# Minibinder design against Structural protein 7

Target, Structural protein 7 (possibly a single domain of it): MKYTVKLGDYWRVQPFSDVPLKLEHKENLPAIVTYCDSNTAYIYTDLEYQIGQKVSVGGYNISGKKFKLIELSITDFPVFETAQIVEKEDM

Starting binder: DLEIIKSIVDFARFALTANGVPEDTKLEVLKVVEEDDTTYVYIRVEGRGTRVYAASVDKNGNQVKFLKMPIPN

Computed backbone of the complex, before any changes:
């Protein structure tokens, strides 16, 4: 499965090399997170998620409302309330 | 370390502003918990309840990662 994640419009996520997907920012899941653009990431995994699944970023902010992503997490309580899976594509 | 706690509070303010919380909303640190490489700060957000923000440092001490954590049950 390839999932498209919208990360919100307030921060601009900087390009990143593949980062882990975690559960509640703790355990690694069998997945890879890749950069799409400043507001969008892809999740590649065989795990089953529905559109609307909340996700949270982990990383650090820098000047100019830029964000360096270090991980993405499955959670019900994201740091950015609008961050979620918006599209899924069978692979 | 007071510097990491201040950094976590700054991250919390930044994240709350991104979610539409007014920038003048009062934040109160309720509790700080340090576990391994991670510092957790429990913050009362005036009129909006409690949030937990955290920072962890990689094994080399060179990179700080900020997170929002669920409140433990």
């Amino acid at each position: 499965m390839k999932y498209t994640v919208k990360l919100g419009d307030y921060w601009r996520v900087q390009p990143f090399s593949d980062v882990p997907l975690k559960l509640e920012h703790k355990e690694n899941l069998p997945a890879i997170v890749t950069y799409c653009d400043s507001n969008t990431a892809y999740i590649y995994t065989d795990l089953e998620y529905q559109i609307g699944q909340k996700v949270s970023v982990g990383g650090y902010n820098i000047s100019g409302k830029k964000f360096k992503l270090i991980e993405l997490s499955i959670t019900d309580f994201p740091v950015f309330e609008t961050a979620q899976i918006v599209e899924k594509e069978d692979m | 370390d007071l510097e990491i706690i201040k950094s976590i509070v700054d991250f919390a303010r930044f994240a709350l502003t991104a979610n539409g919380v007014p920038e003048d909303t009062k934040l109160e640190v309720l509790k700080v918990v340090e576990e391994d490489d991670t510092t957790y700060v429990y913050i009362r957000v005036e009129g909006r309840g409690t949030r937990v923000y955290a920072a962890s440092v990689d094994k080399n001490g060179n990179q700080v990662k900020f997170l929002k954590m669920p409140i433990p049950n």

All structures here are computed rather than measured, as is every verdict on whether a change helps, harms or preserves binding.

## Mutant 1: V41A, K65L, F66Y

The starting binder is the first template. Its Lys65 forms a salt bridge with target Glu71, packs against Ile70 and lies near the like-charged Lys22. Binder Phe66 touches target Tyr60 and hydrogen-bonds to Gly59, backbone to backbone; binder Val41 has no lasting contact.

The mutant is predicted to bind far worse and yields no reliable pose. Leucine cannot form the salt bridge, but no single substitution can be blamed.

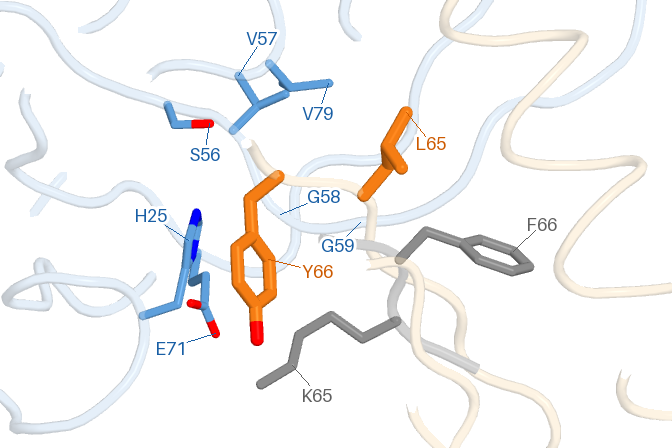
K65L and F66Y overlaid on the template's pose near target Gly59 and Glu71, with old side chains gray, new ones orange and target residues blue. Dashes in these pictures mark polar contacts in a single prediction; the description keeps to bonds found in a majority of the models.

## Mutant 2: A15Y, N19Q, Y53K

Binder Asn19, in the first helix, hydrogen-bonds to the backbone of target Val79 and Glu81. Binder Ala15 grazes target Trp11 and Val79, and binder Tyr53 grazes Val79.

These substitutions are predicted to destabilize the complex severely, and its geometry is uncertain. Tyrosine may crowd position 15, or glutamine may overreach asparagine's partners.

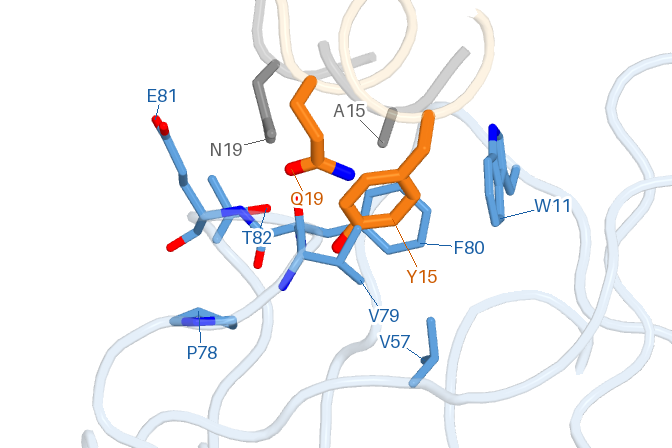
N19Q and A15Y overlaid on the template's pose near target Trp11, Val79 and Glu81.

## Mutant 3: M69E

Met69, on the binder's fourth strand, rests against target His25.

Superior by the score, this mutant becomes the template. The pose shifts: Glu69 meets target Phe77, while binder Phe11, Asn62 and Val64 gain target Phe67, Ile70 and Gly58, respectively. Binder Lys65 leaves target Lys22 and Ile70 and now makes the backbone bond to Gly59. Glutamate forms no salt bridge, so the benefit probably comes from reseating the strand.

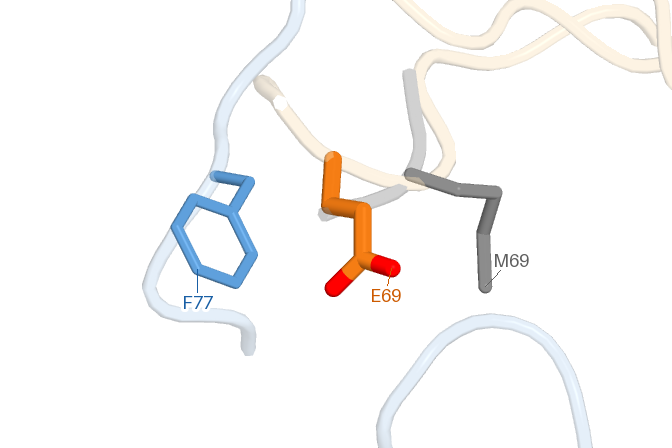
M69E beside target Phe77, with the old binder overlaid on the new pose.

## Mutant 4: T17E, K59E, K65F

Binder Thr17 lies against target Tyr10, binder Lys59 has no regular partner, and binder Lys65 holds target Gly59 through its backbone.

The combination is predicted to bind better and is carried forward. Phe65 keeps the backbone bond and adds packing on target Gly59 and Tyr60; glycine's lack of a side chain plausibly leaves room for the ring. Glu17 only brushes Tyr10 and Glu59 stays unengaged, though either could contribute.

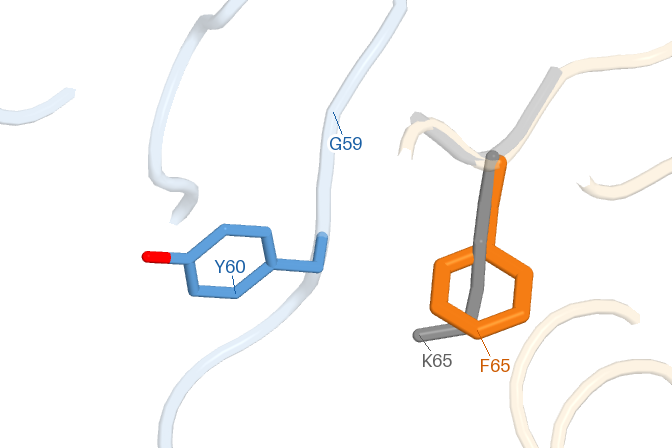
K65F with target Gly59 and Tyr60.

## Mutant 5: F11P

Phe11, in the binder's first helix, leans on target Val79.

Proline here is predicted to destabilize the complex greatly. It touches target Trp11 instead, while binder Phe14 loses target Asn61 and binder Phe65 loses its packing. Proline removes a large hydrophobic surface and a helical hydrogen-bond donor, which likely explains the spreading damage.

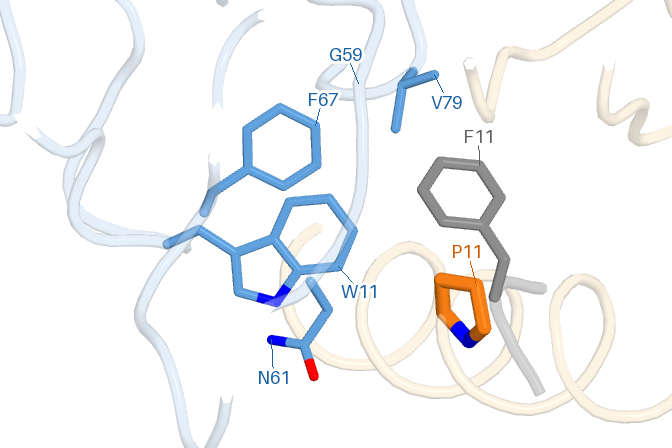
F11P among target Trp11, Phe67 and Val79.

## Mutant 6: V41A, F65P, P70K

Binder Phe65 covers target Gly59 and Tyr60, binder Pro70 touches target Phe77, and binder Val41 remains unengaged.

The result is inferior by the score. Pro65 retains the Gly59 bond but loses Tyr60, and binder Asn62 leaves target Ile70. Lys70 keeps Phe77 and gains a salt bridge to target Glu81, which apparently cannot offset the other changes.

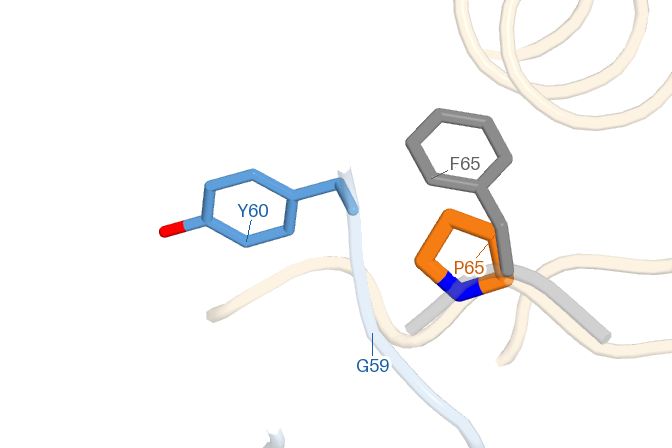
F65P with target Gly59 and Tyr60.

## Mutant 7: S56M

Ser56, on the binder's third strand, makes no persistent contact with the target.

With methionine, the binder is predicted to bind worse. Met56 merely skims target Lys22, His25 and Glu71, polar neighbors that probably offer little to a long hydrophobic side chain.

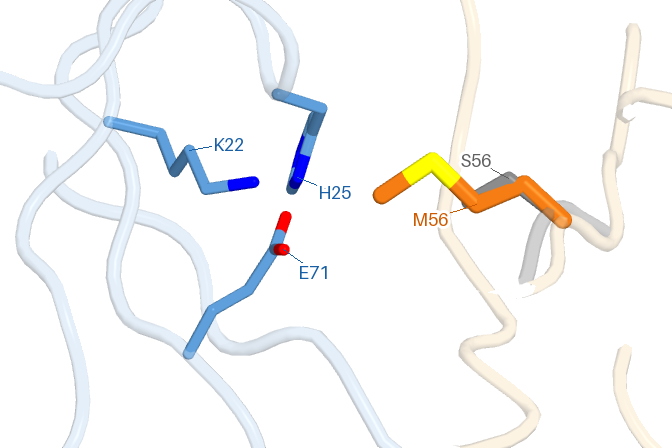
S56M near target Lys22, His25 and Glu71.

## Mutant 8: N19R, Y40H, V64T

Binder Asn19 bonds to the backbone of target Val79 and Glu81. Binder Val64 sits against target Gly58, Ile70 and Glu71, and binder Tyr40 grazes target Lys26.

The score rates this mutant far inferior. Arg19 bonds to target Pro78 and Val79 instead, and binder Ala18 loses target Phe80, suggesting a disturbed helix. Thr64 keeps valine's neighbors but is more polar, His40 makes no lasting contact, and binder Asn62 loses target Ile70.

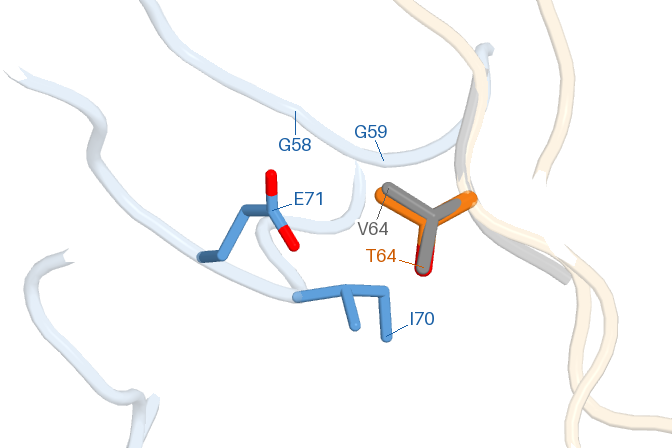
V64T with target Gly58, Ile70 and Glu71.

## Mutant 9: F14W, N19K, N62R

Binder Phe14 nestles among target Trp11, Asn61, Phe67 and Phe80. Binder Asn19 holds the backbone of target Val79 and Glu81, and binder Asn62 touches target Ile70.

Together, the substitutions are predicted to destabilize the complex sharply. Trp14 and Arg62 keep the same partners, but Lys19 trades the backbone bonds for a salt bridge to Glu81, and binder Ala18 again loses Phe80. Charge pairing may be a poor replacement for those bonds.

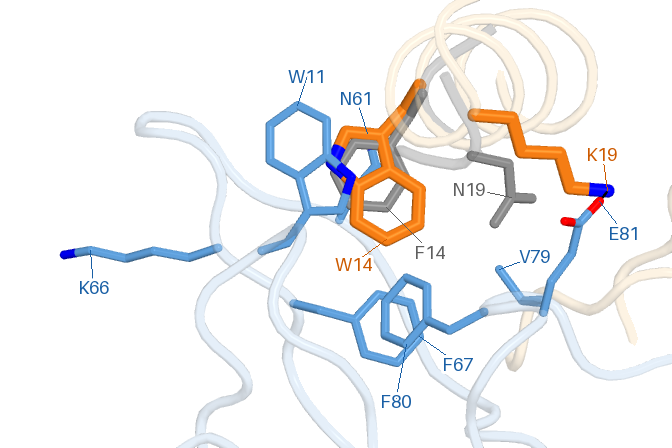
F14W and N19K near target Trp11, Asn61, Phe80 and Glu81.

## Mutant 10: N19K, D58L, N62V

Binder Asn62 contacts target Ile70, which binder Asp58 just reaches; binder Asn19 bonds to the target backbone as before.

This mutant is predicted to bind much worse, with no trustworthy pose. Losing either asparagine could be responsible.

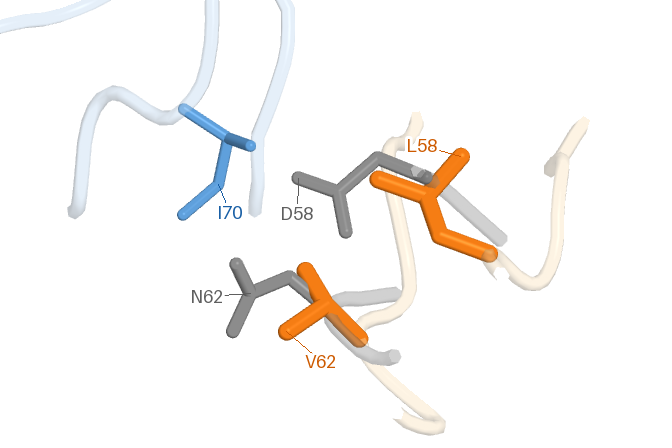
N62V and D58L overlaid on the template's pose near target Ile70.

## Mutant 11: P70A

Pro70, at the end of the binder's fourth strand, rests on target Phe77.

Alanine is predicted to stabilize the complex, making this the new template. Ala70 touches the same residue, so the contacts do not explain the gain. Removing proline's ring may let the strand relax.

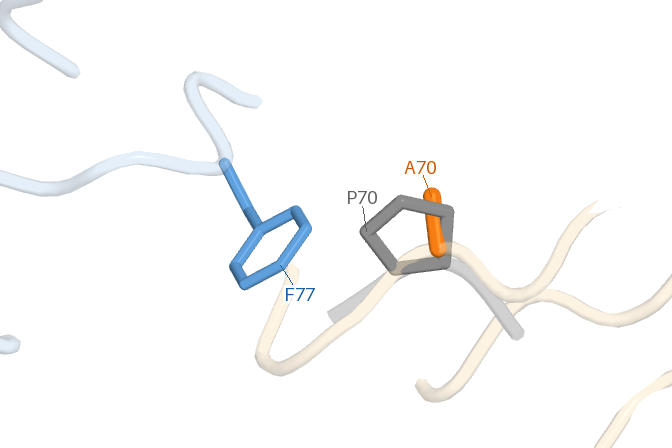
P70A beside target Phe77.

## Mutant 12: A70Y

Binder Ala70 presents only a methyl group to target Phe77.

Tyrosine is about level by the score, so alanine stays. Tyr70 also contacts Phe77, suggesting that extra bulk fits here but earns little.

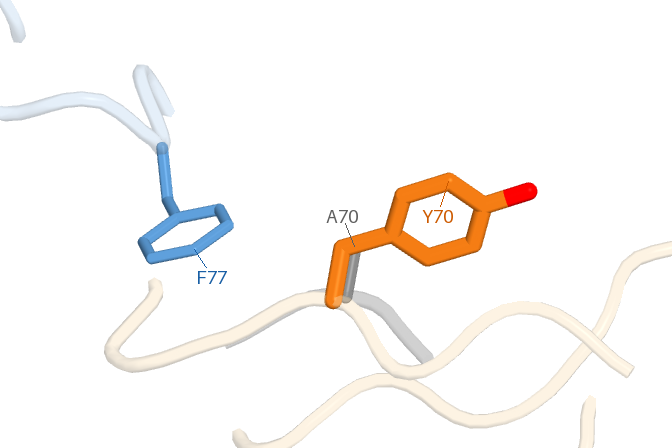
A70Y beside target Phe77.

## Mutant 13: N62I

Binder Asn62, near the start of the fourth strand, lies against target Ile70.

The isoleucine mutant is predicted to bind far worse. Ile62 leaves Ile70 and only grazes target Gly59 and Tyr60, while binder Glu69 and Ala70 both lose target Phe77. Asparagine may support a backbone shape that positions the whole strand, consistent with the poor predictions for the mutants carrying Arg62 and Val62.

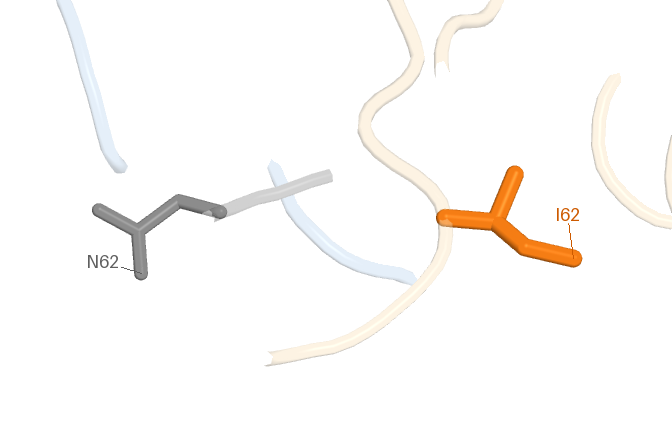
N62I, with the old binder overlaid on the new pose and no target residue close enough to draw.

## Mutant 14: Q63N, L67V, A70I

Binder Gln63 skims target Gly59, Tyr60 and Ile70. Binder Leu67 packs against target Phe77 and Val79, and binder Ala70 against Phe77.

Predicted binding is essentially unchanged, and the template stands. Val67 and Ile70 of the binder preserve their contacts, while its Asn62 and Asn63 lose touch with target Ile70. The Phe77 patch appears to accept hydrophobic groups of several sizes.

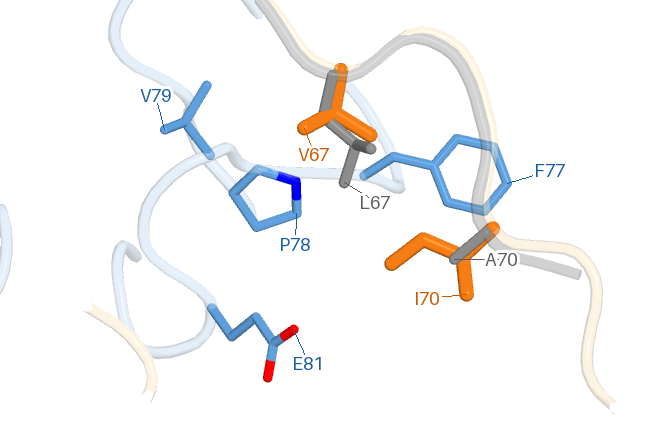
L67V and A70I near target Phe77 and Val79.

## Mutant 15: Y53N

Binder Tyr53, on the third strand, has only a glancing contact with target Val79.

The substitution is roughly neutral by the score and is not kept. Asn53 has no stable partner, and binder Phe11 picks up target Trp11. The tyrosine ring seems to add little.

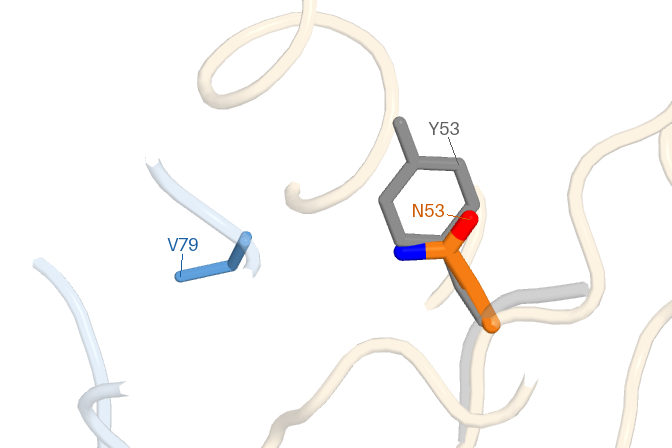
Y53N near target Val79.

## Mutant 16: F14L, N19G, F66H

Binder Phe14 touches target Trp11 and Asn61, binder Asn19 bonds to the backbone of target Val79 and Glu81, and binder Phe66 rests on target His25.

This set is predicted to destabilize the complex. Leu14 and His66 keep their partners and binder Phe11 gains Trp11, but Gly19 only brushes target Phe80. The missing hydrogen bonds are the likeliest cause, though not an isolated one.

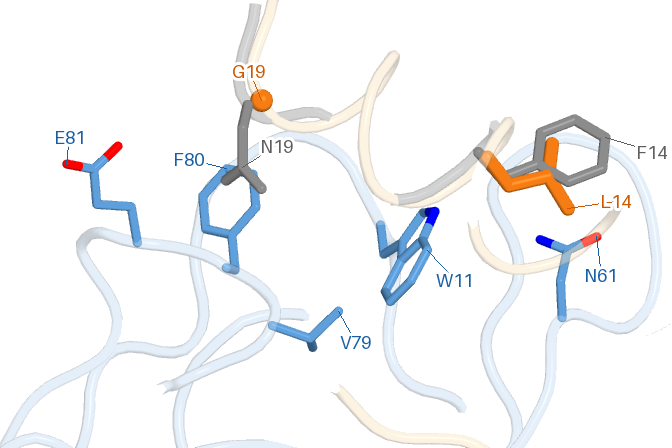
F14L and N19G near target Trp11, Asn61, Val79 and Glu81.

## The final design

Mutant 11 is the best overall, carrying T17E, K59E, K65F, M69E and P70A. It is predicted to bind far better than the starting binder, with a confidently modelled interface.

Final sequence: DLEIIKSIVDFARFALEANGVPEDTKLEVLKVVEEDDTTYVYIRVEGRGTRVYAASVDENGNQVFFLKEAIPN

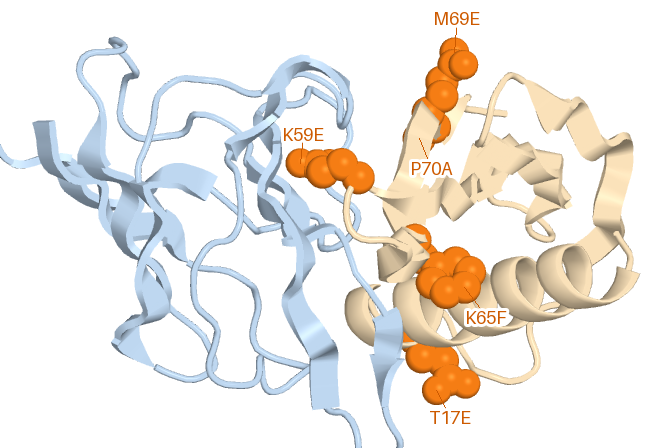
The whole final complex, with the target pale blue, the binder pale orange and the side chains that differ from the start as orange spheres.

## What this target wants

The predictions favor a helix and a strand working together. On the helix, binder Phe11, Phe14 and Ala18 supply hydrophobic surface to the target patch formed by Tyr10, Trp11, Asn61, Phe67, Val79 and Phe80. Binder Asn19 provides a short amide for the backbone of target Val79 and Glu81. Every mutant replacing it scores worse, although each carries other substitutions too.

On the strand, the models favor binder Asn62 and a nonpolar Val64 near target Ile70, then an aromatic residue at 65 that covers target Tyr60 while its backbone bonds to Gly59. Binder Phe66 meets target His25. Around target Phe77, they favor a hydrophobic residue at binder position 67, glutamate over methionine at 69, and alanine over proline at 70, where larger hydrophobic residues are tolerated.

The predictions argue against proline at binder position 11, methionine at 56 and isoleucine at 62, and more tentatively against proline at 65. They also discourage trading backbone hydrogen bonds or aromatic packing for a salt bridge to target Glu81.